Target, a DUF1902 domain-containing protein from *Eremococcus coleocola* (possibly one domain of it): MYYYFEKNKGKWHVKLDGKDKDLLDSFLQVEGASFADLIMDAIQEVKTSRQKSEFSGNTFSLNLDSNQALISDELGEQEIKLTSQDFISIFLFWSRLSRR
Starting binder, a nanobody of 124 residues: QVQLVESGGGLVQAGGSLTLSCVASGRSLDLIEEGWFRQAPGKEREFVAAIIVEGGFTNYADSVKGRFTISRDDAKNTVYLQMNSLKPEETAVYYCAARYAVPSEDRVEPKWYWGQGTQVTVSS

This is the structural model for those sequences.
Amino acid sequence: MYYYFEKNKGKWHVKLDGKDKDLLDSFLQVEGASFADLIMDAIQEVKTSRQKSEFSGNTFSLNLDSNQALISDELGEQEIKLTSQDFISIFLFWSRLSRR
Amino acid sequence: QVQLVESGGGLVQAGGSLTLSCVASGRSLDLIEEGWFRQAPGKEREFVAAIIVEGGFTNYADSVKGRFTISRDDAKNTVYLQMNSLKPEETAVYYCAARYAVPSEDRVEPKWYWGQGTQVTVSS
């Protein structure tokens, strides 16, 4: 998928097109730094077991398997679906940018 | 800038094996993922395999699962495609592709870079 990162007020944001385009960035901002290790555990579980994994944060949930990532808000009103490869690439690179 | 150079292509009998290599050269950029694509004469370029550099997450086209293996040697800045049990229909030009992030002051945009391709011919 097409995406890029933009730094705004000292924080890196992911930008992408499509429906619910801001939801992934909101997930990263709210959950990404605070629960990075738990999100990494979910990613590693899919890599090693090739089965589903879940992460539930303060505001958002991640459902991940070898093919797809589903991010939804706590009320279930918004969701975004992307390939697991795109999600993992975006999360890992966003985390690398944010540590700099 | 970044240049990708494939090697290891050639002529092989059906059922045989080949290992393709792709070496990146030029100024280092943040590498996100690498992959292999192929294009047979008169067909669209198709995905074969990919690896996310951090963590080593791999993905394969269904047609090659169990027979092809993608791997990476970070020290050599090289990605490999081990191709086993090759079939005549896998005759194609194989391309290395890499997704690098190009940083600027307030923006980072991942961009695809492509190799020149290496010919693989599988004879029956």

Binder residues are numbered straight along the chain, not by an antibody scheme. The structures here are models, and whether each edit helped or hurt binding was likewise computed, never checked at the bench.

The site has two parts. One is an edge strand near the target's start, Tyr3 to Lys7, with Trp12 close by. The other is a helical surface that includes Lys47, Ile88, Ser89, Leu92, Phe93 and Arg96. In the starting model, the nanobody's CDR3 runs along the strand, where Asp106 and Val108 pair with it backbone to backbone. CDR1 and CDR2 cover the helices. Each round edits the parent, the best design so far.

## Round 1: CDR2 position 57

The edit was p.Phe57Leu. In the parent, Phe57 packed against the target's Ile88.

What p.Phe57Leu does, basically, is reduce predicted binding, so the parent stayed. Leu57 still reached Ile88 and added Ser84, but Ile52 nearby lost its packing on Ser89. Leucine is smaller than phenylalanine and has no ring, so it probably fills this spot less well.

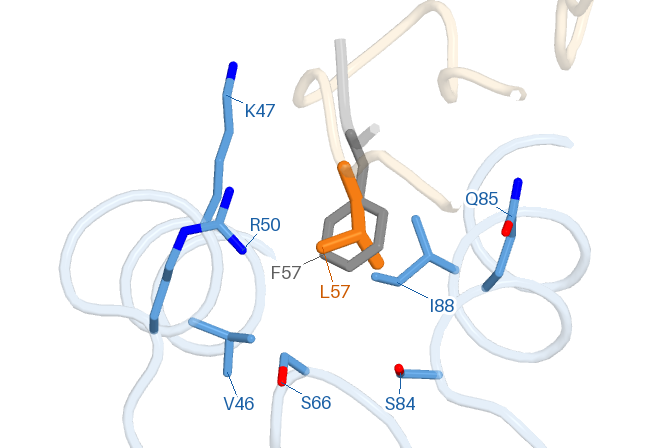
Close-up of p.Phe57Leu near the target's Lys47, Ser84 and Ile88, with the old side chain in gray, the new one in orange and the target in blue. Dashes in these pictures mark polar contacts in a single prediction; the discussion ignores those that don't recur across predictions.

## Round 2: two acids, positions 30 and 106

This round joined p.Asp30Glu + p.Asp106Glu. Asp30, in CDR1, packed on the target's Phe93. Asp106, in CDR3, held Lys7 through a backbone-to-backbone hydrogen bond.

Tried p.Asp30Glu + p.Asp106Glu; binding to the target holds about steady, per model. The parent was kept. Glu30 gained a salt bridge with the target's Arg96, and position 106 kept its backbone bond. Both edits preserve the negative charge and add only a little length, which may be why so little changed.

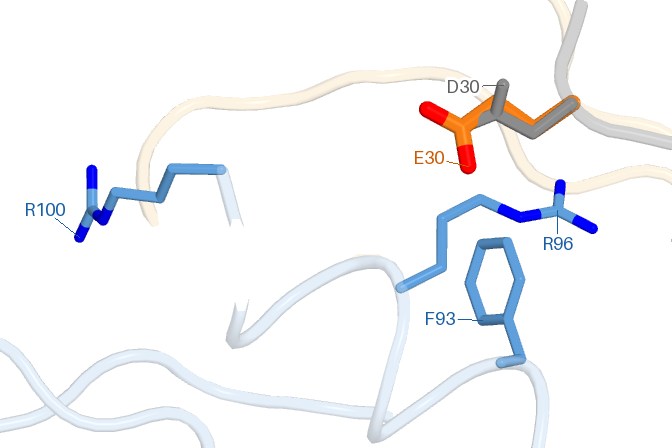
Close-up of p.Asp30Glu beside the target's Phe93 and Arg96.

## Round 3: positions 59 and 108

Next came p.Asn59Gln + p.Val108Ile. Asn59 made only marginal contact with the target's Gln85. Val108 sat at the heart of CDR3, bonded through its backbone to Phe5 and packed against Trp12, Phe93 and Leu97.

Variant p.Asn59Gln + p.Val108Ile, scored against the target: roughly no change in predicted affinity, and no change of parent. Ile108 repeated every contact of Val108. Arg99 and Arg107 picked up salt bridges with the target's Asp86 and Glu6, without visible benefit. Valine and isoleucine are both greasy and branched, so the pocket probably accepts either.

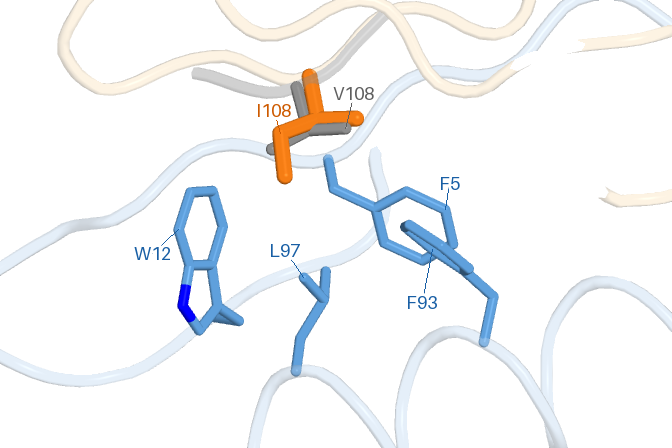
Close-up of p.Val108Ile among the target's Phe5, Trp12, Phe93 and Leu97.

## Round 4: CDR3 position 110

The edit was p.Pro110Asp. Pro110 packed on two target tyrosines, Tyr3 and Tyr4.

Scoring of p.Pro110Asp against the target places it far below the parent, which stayed in place. Asp110 gained a backbone-to-backbone hydrogen bond with Tyr3 but lost Tyr4. A charged side chain is likely a poor match for this aromatic patch, and the extra bond did not make up for it.

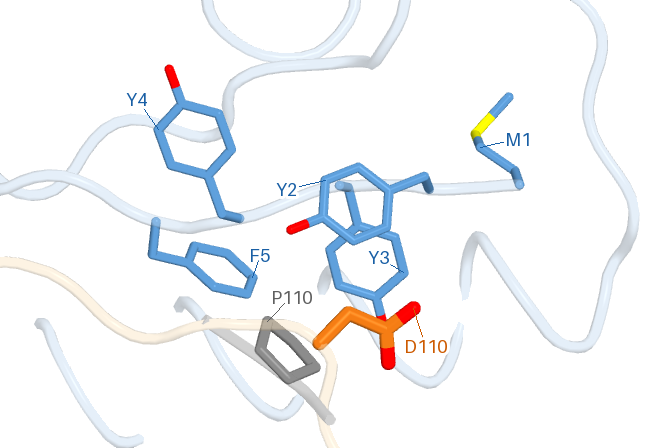
Close-up of p.Pro110Asp near the target's Tyr3 and Tyr4.

## Round 5: CDR3 position 109

One residue back, the edit was p.Glu109Pro. Glu109 hydrogen-bonded to the target's Tyr2 and packed on Tyr4.

What p.Glu109Pro does, basically, is cut predicted binding sharply, so the parent carried on. Pro109 made only slight contact with Tyr4, and Arg99 lost its contacts with Met1 and Tyr3. Proline is rigid and has no polar side-chain group, so it may have disturbed the loop as well as losing the bond.

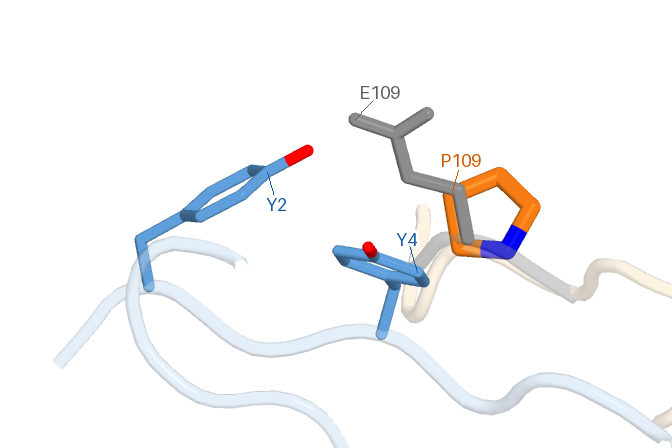
Close-up of p.Glu109Pro near the target's Tyr2 and Tyr4.

## Round 6: positions 51 and 110

This round paired p.Ile51Val + p.Pro110Phe. Ile51, in CDR2, lay at the fringe of the interface near Gln85. Pro110 packed on Tyr3 and Tyr4, as before.

Tried p.Ile51Val + p.Pro110Phe; binding to the target rises, per model. This double variant became the new parent. Phe110 packed on the target's Tyr3, Phe5 and Phe93, while Val51 stayed at the fringe. Glu109 lost its bond to Tyr2, and Arg99 now bonded to Tyr3. A large aromatic ring suits this greasy patch, though the two edits were never separated.

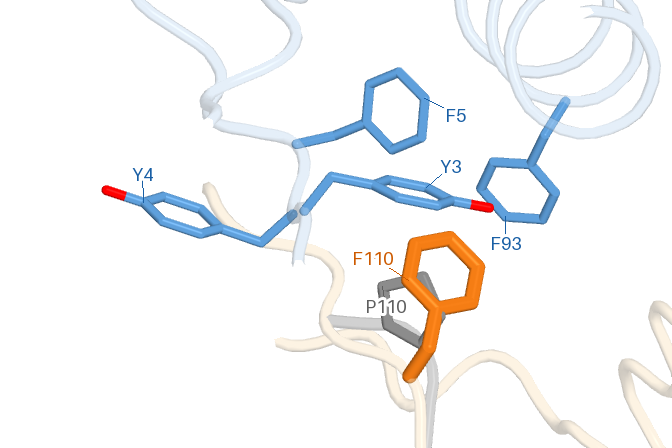
Close-up of p.Pro110Phe among the target's Tyr3, Phe5 and Phe93.

## Round 7: positions 57 and 107

Working from the new parent, this round combined p.Phe57Leu + p.Arg107Lys. Phe57 now packed on the target's Lys47 and Ile88, and Arg107 on Tyr4.

Variant p.Phe57Leu + p.Arg107Lys, scored against the target: a large loss in predicted affinity. The parent was unchanged. Leu57 kept both contacts and added Gln85, and Lys107 still packed on Tyr4. The contacts don't explain so big a drop, nor can it be assigned to either edit.

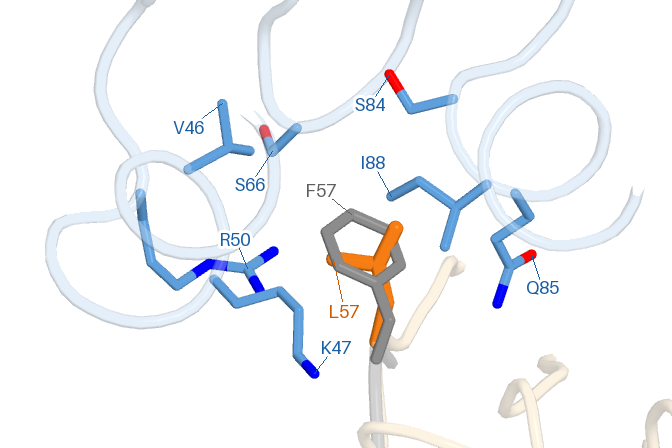
Close-up of p.Phe57Leu near the target's Lys47, Gln85 and Ile88.

## Round 8: positions 99 and 109

The pair was p.Arg99Met + p.Glu109Val, both in CDR3. Arg99 hydrogen-bonded to the target's Tyr3 and Ser89. Glu109 now only grazed Tyr2 and Tyr4.

Scoring of p.Arg99Met + p.Glu109Val against the target places it below the parent, in this model, and the parent stayed. Val109 packed on both tyrosines, but Met99 gave up both hydrogen bonds. Methionine has no charge and is a poor hydrogen-bonding partner, which may have cost more than the valine gained; the pair leaves that open.

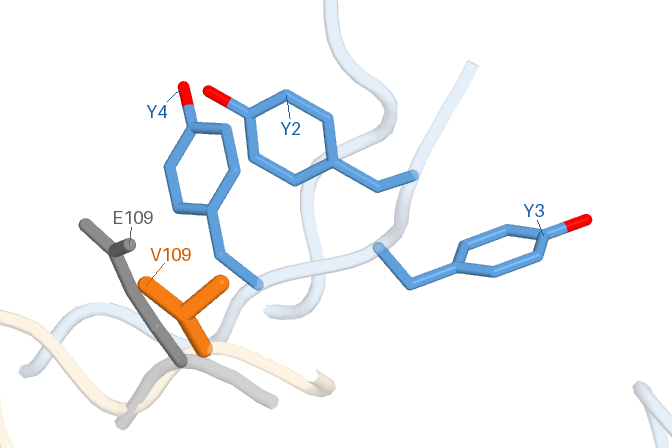
Close-up of p.Glu109Val beside the target's Tyr2 and Tyr4.

## Round 9: position 106 alone

Here p.Asp106Glu was tried by itself. Asp106 bonded backbone to backbone with the target's Lys7 and also packed on it.

What p.Asp106Glu does, basically, is leave predicted binding about as it was, so the parent was retained. Glu106 kept both contacts. With the same charge facing the same lysine, there was probably little to gain or lose.

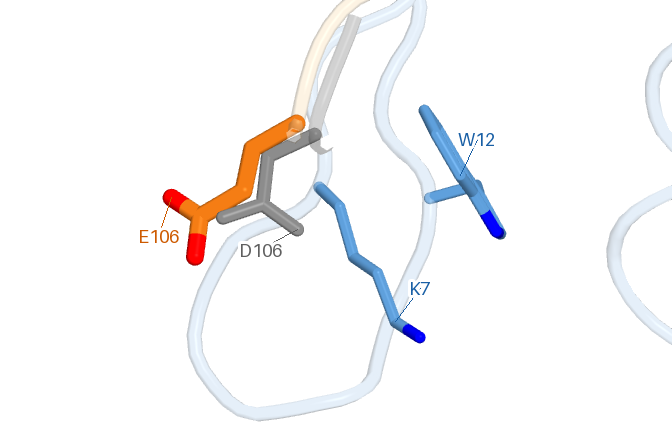
Close-up of p.Asp106Glu beside the target's Lys7.

## Round 10: CDR2 position 52

The edit was p.Ile52Thr. Ile52 packed on the target's Gln85, Ile88 and Ser89.

Tried p.Ile52Thr; binding to the target drops, per model. The parent held its place. Thr52 only skimmed Gln85 and Ser89 and lost Ile88. New polar contacts from Glu33 to Ser89 and from Arg99 to Asp86 did not compensate. Threonine is smaller and more polar, so it likely covers the helix less well.

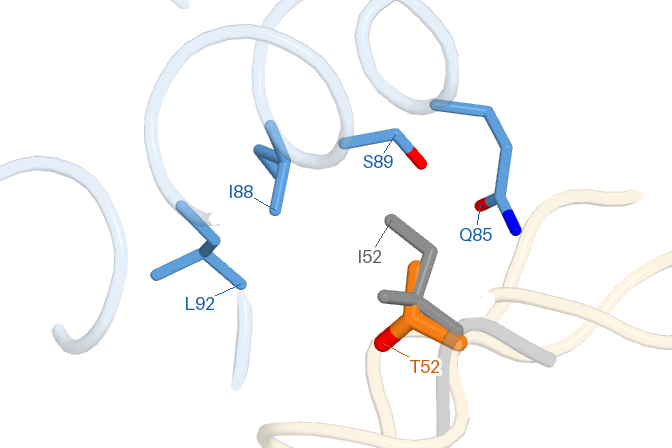
Close-up of p.Ile52Thr over the target's Gln85, Ile88 and Ser89.

## Round 11: CDR2 position 56

The edit was p.Gly56Tyr. Gly56 had only a light touch on the target's Lys47.

Variant p.Gly56Tyr, scored against the target: about the same predicted affinity, with the parent carried forward. Tyr56 hydrogen-bonded to Lys47 through its backbone, and Phe110 also reached Tyr4. No packing was seen for the new ring itself, so its bulk probably added little.

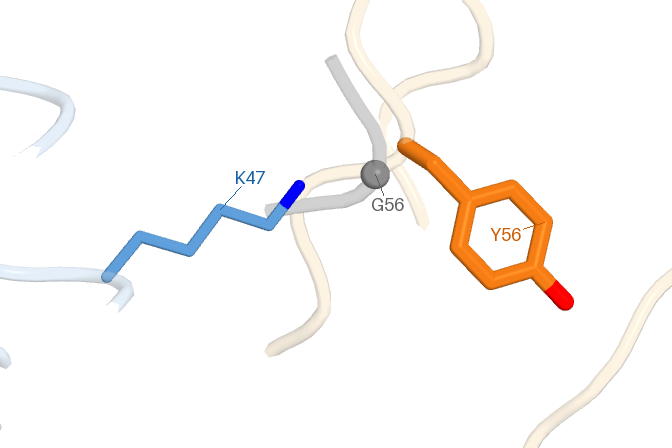
Close-up of p.Gly56Tyr near the target's Lys47.

## Round 12: positions 99 and 106

This round joined p.Arg99Lys + p.Asp106Glu. Arg99 hydrogen-bonded to the target's Tyr3 and Ser89, and Asp106 bonded to and packed on Lys7.

Scoring of p.Arg99Lys + p.Asp106Glu against the target places it about level with the parent, as modelled, and the parent was kept. Lys99 held Tyr3 but let go of Ser89. Glu106 kept its backbone bond and lost its packing. Each edit preserved its charge, which may be what matters most here.

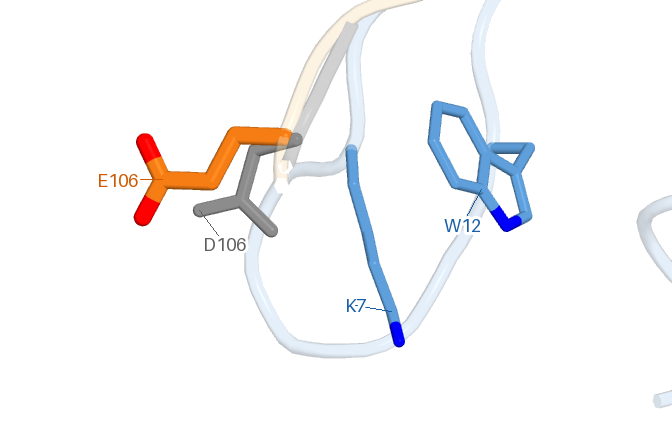
Close-up of p.Asp106Glu near the target's Lys7.

## Round 13: position 110 again

The edit was p.Phe110Met. Phe110 packed on the target's Tyr3, Phe5 and Phe93.

What p.Phe110Met does, basically, is leave predicted binding much as it was, and the parent remained. Met110 packed on the same three residues, while Arg99 gained a salt bridge with Asp86. Methionine is also long and greasy, so the patch probably doesn't insist on a ring.

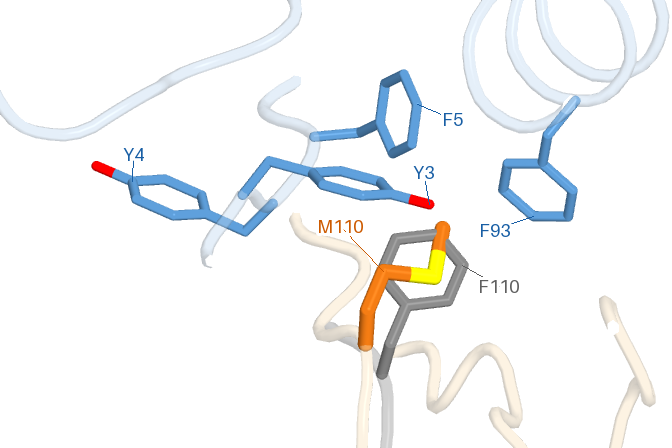
Close-up of p.Phe110Met among the target's Tyr3, Phe5 and Phe93.

## Round 14: positions 54 and 109

The pair was p.Glu54Phe + p.Glu109Ile. Glu54, in CDR2, packed on the target's Leu92. Glu109 lightly touched Tyr2 and Tyr4.

Tried p.Glu54Phe + p.Glu109Ile; binding to the target drops steeply, per model. The parent stood. Phe54 still packed on Leu92, and Ile109 packed on Tyr4, so the contacts don't account for the fall. Both edits removed a negative charge, but which one mattered, if either, can't be told.

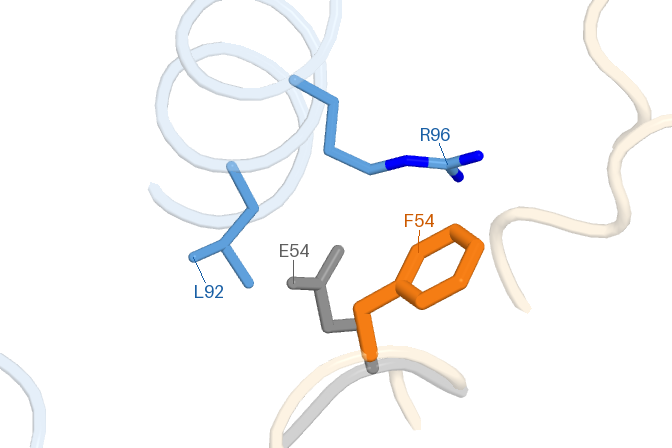
Close-up of p.Glu54Phe near the target's Leu92 and Arg96.

## Round 15: position 109 alone

The edit was p.Glu109Tyr. As before, Glu109 only brushed the target's Tyr2 and Tyr4.

Variant p.Glu109Tyr, scored against the target: little or no change in predicted affinity, and the same parent. Tyr109 packed on Tyr4, but Asp106 lost its packing on Lys7, and the binder's Lys65 came near the like-charged Arg50. The gain of an aromatic contact may have been offset by these changes.

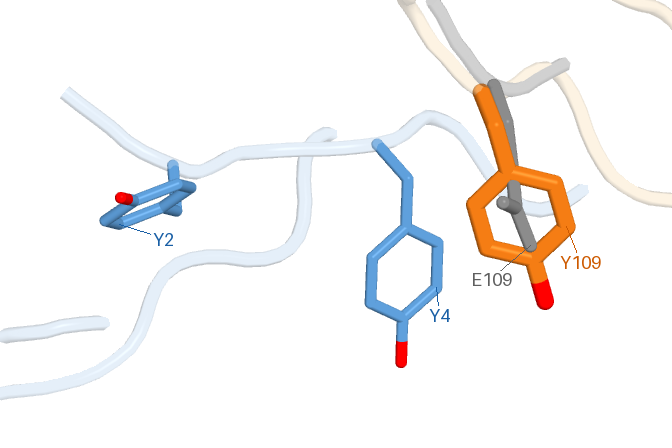
Close-up of p.Glu109Tyr beside the target's Tyr2 and Tyr4.

## Round 16: CDR1 position 32

The edit was p.Ile32Tyr. Ile32 packed on the target's Phe93.

Scoring of p.Ile32Tyr against the target places it below the parent, by prediction, so the parent stayed. Yet Tyr32 kept Phe93, packed on Ser89 and hydrogen-bonded to the backbone of both. Glu54, meanwhile, lost Leu92. The contact list doesn't explain the result; perhaps the larger side chain was costly to fit.

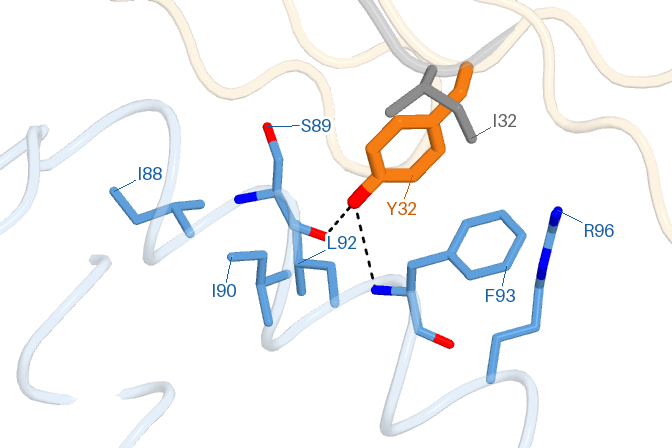
Close-up of p.Ile32Tyr near the target's Ser89, Leu92 and Phe93.

## Round 17: positions 57 and 110

This round combined p.Phe57Leu + p.Phe110Tyr. Phe57 packed on the target's Lys47 and Ile88, and Phe110 on Tyr3, Phe5 and Phe93.

What p.Phe57Leu + p.Phe110Tyr does, basically, is reduce predicted binding by a wide margin, leaving the parent in place. The model could not settle on a reliable position for either new side chain, so there are no contacts to interpret. The two effects can't be separated.

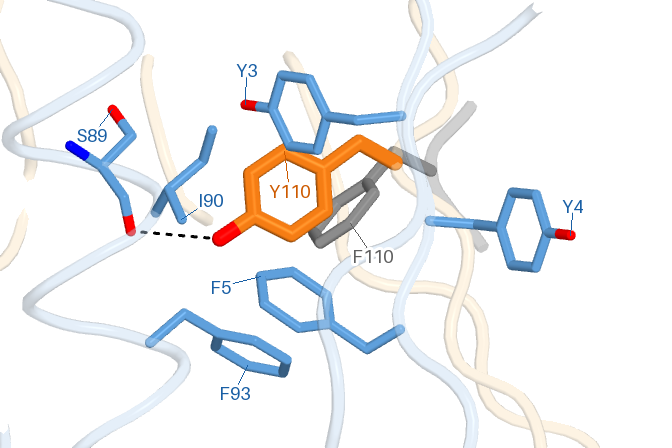
Close-up of p.Phe110Tyr near the target's Tyr3, Phe5 and Phe93.

## Round 18: CDR2 position 55

The edit was p.Gly55Asn. Gly55 had no side chain to offer, but its backbone hydrogen-bonded to the target's Lys47.

Tried p.Gly55Asn; binding to the target rises, per model, and the variant replaced the parent. Asn55 kept the backbone bond and packed on Leu92. Phe57 also reached Ser66, and Thr58 gained a backbone bond to Arg50. The likely reason is simple: a modest side chain added contact where glycine had none.

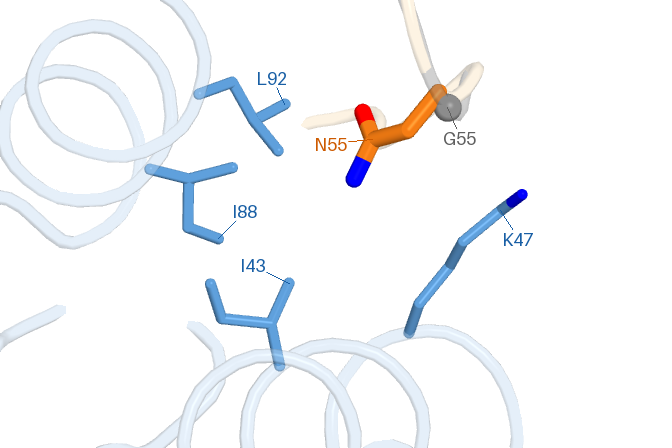
Close-up of p.Gly55Asn near the target's Lys47 and Leu92.

## The best design

The best design carries p.Ile51Val + p.Gly55Asn + p.Pro110Phe and is predicted to bind far better than the starting nanobody: QVQLVESGGGLVQAGGSLTLSCVASGRSLDLIEEGWFRQAPGKEREFVAAVIVENGFTNYADSVKGRFTISRDDAKNTVYLQMNSLKPEETAVYYCAARYAVPSEDRVEFKWYWGQGTQVTVSS

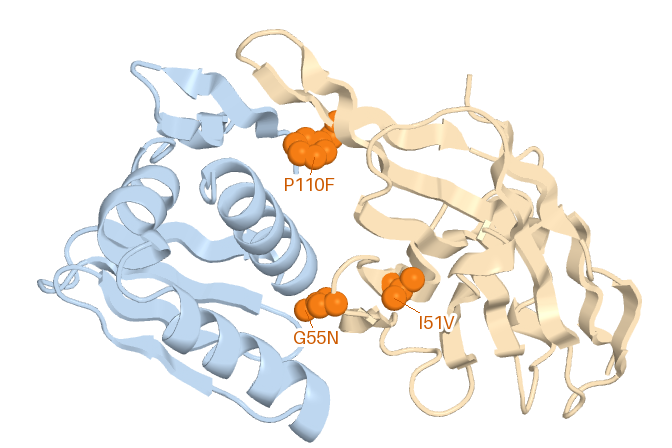
The whole final complex, with the target in pale blue, the binder in pale orange and the side chains that differ from the start as orange spheres.

## What this target wants from a binder

Along the strand, the predictions favor a CDR3 that pairs through its backbone at 106 and 108. Position 108 wants a branched, greasy side chain, and valine or isoleucine will do. Position 106 accepts either acid. Position 110 should be large and greasy: phenylalanine and methionine scored alike, while aspartate did badly. Tyrosine there was tried only alongside p.Phe57Leu, so it remains unresolved.

Over the helices, keep isoleucine at 52 and phenylalanine at 57. Leucine at 57 lost ground alone and in both combinations. Isoleucine at 32 was predicted to be better than tyrosine, despite tyrosine's extra contacts. Asparagine at 55 adds useful packing while its backbone holds Lys47.

Position 99 seems to want a positive charge, since lysine passed in a pair and methionine did not, though each came with another edit. At 109, avoid proline; glutamate and tyrosine scored about equally, and valine and isoleucine appeared only in losing pairs. Keeping glutamate at 54 is the cautious choice, because its replacement was never tested alone.

The broader lesson is that counting contacts is not enough. Several variants gained bonds and were still predicted to bind no better, or worse. What the predictions favor is greasy bulk against the target's aromatic patch, a well-filled helix surface and charge kept where it already sits.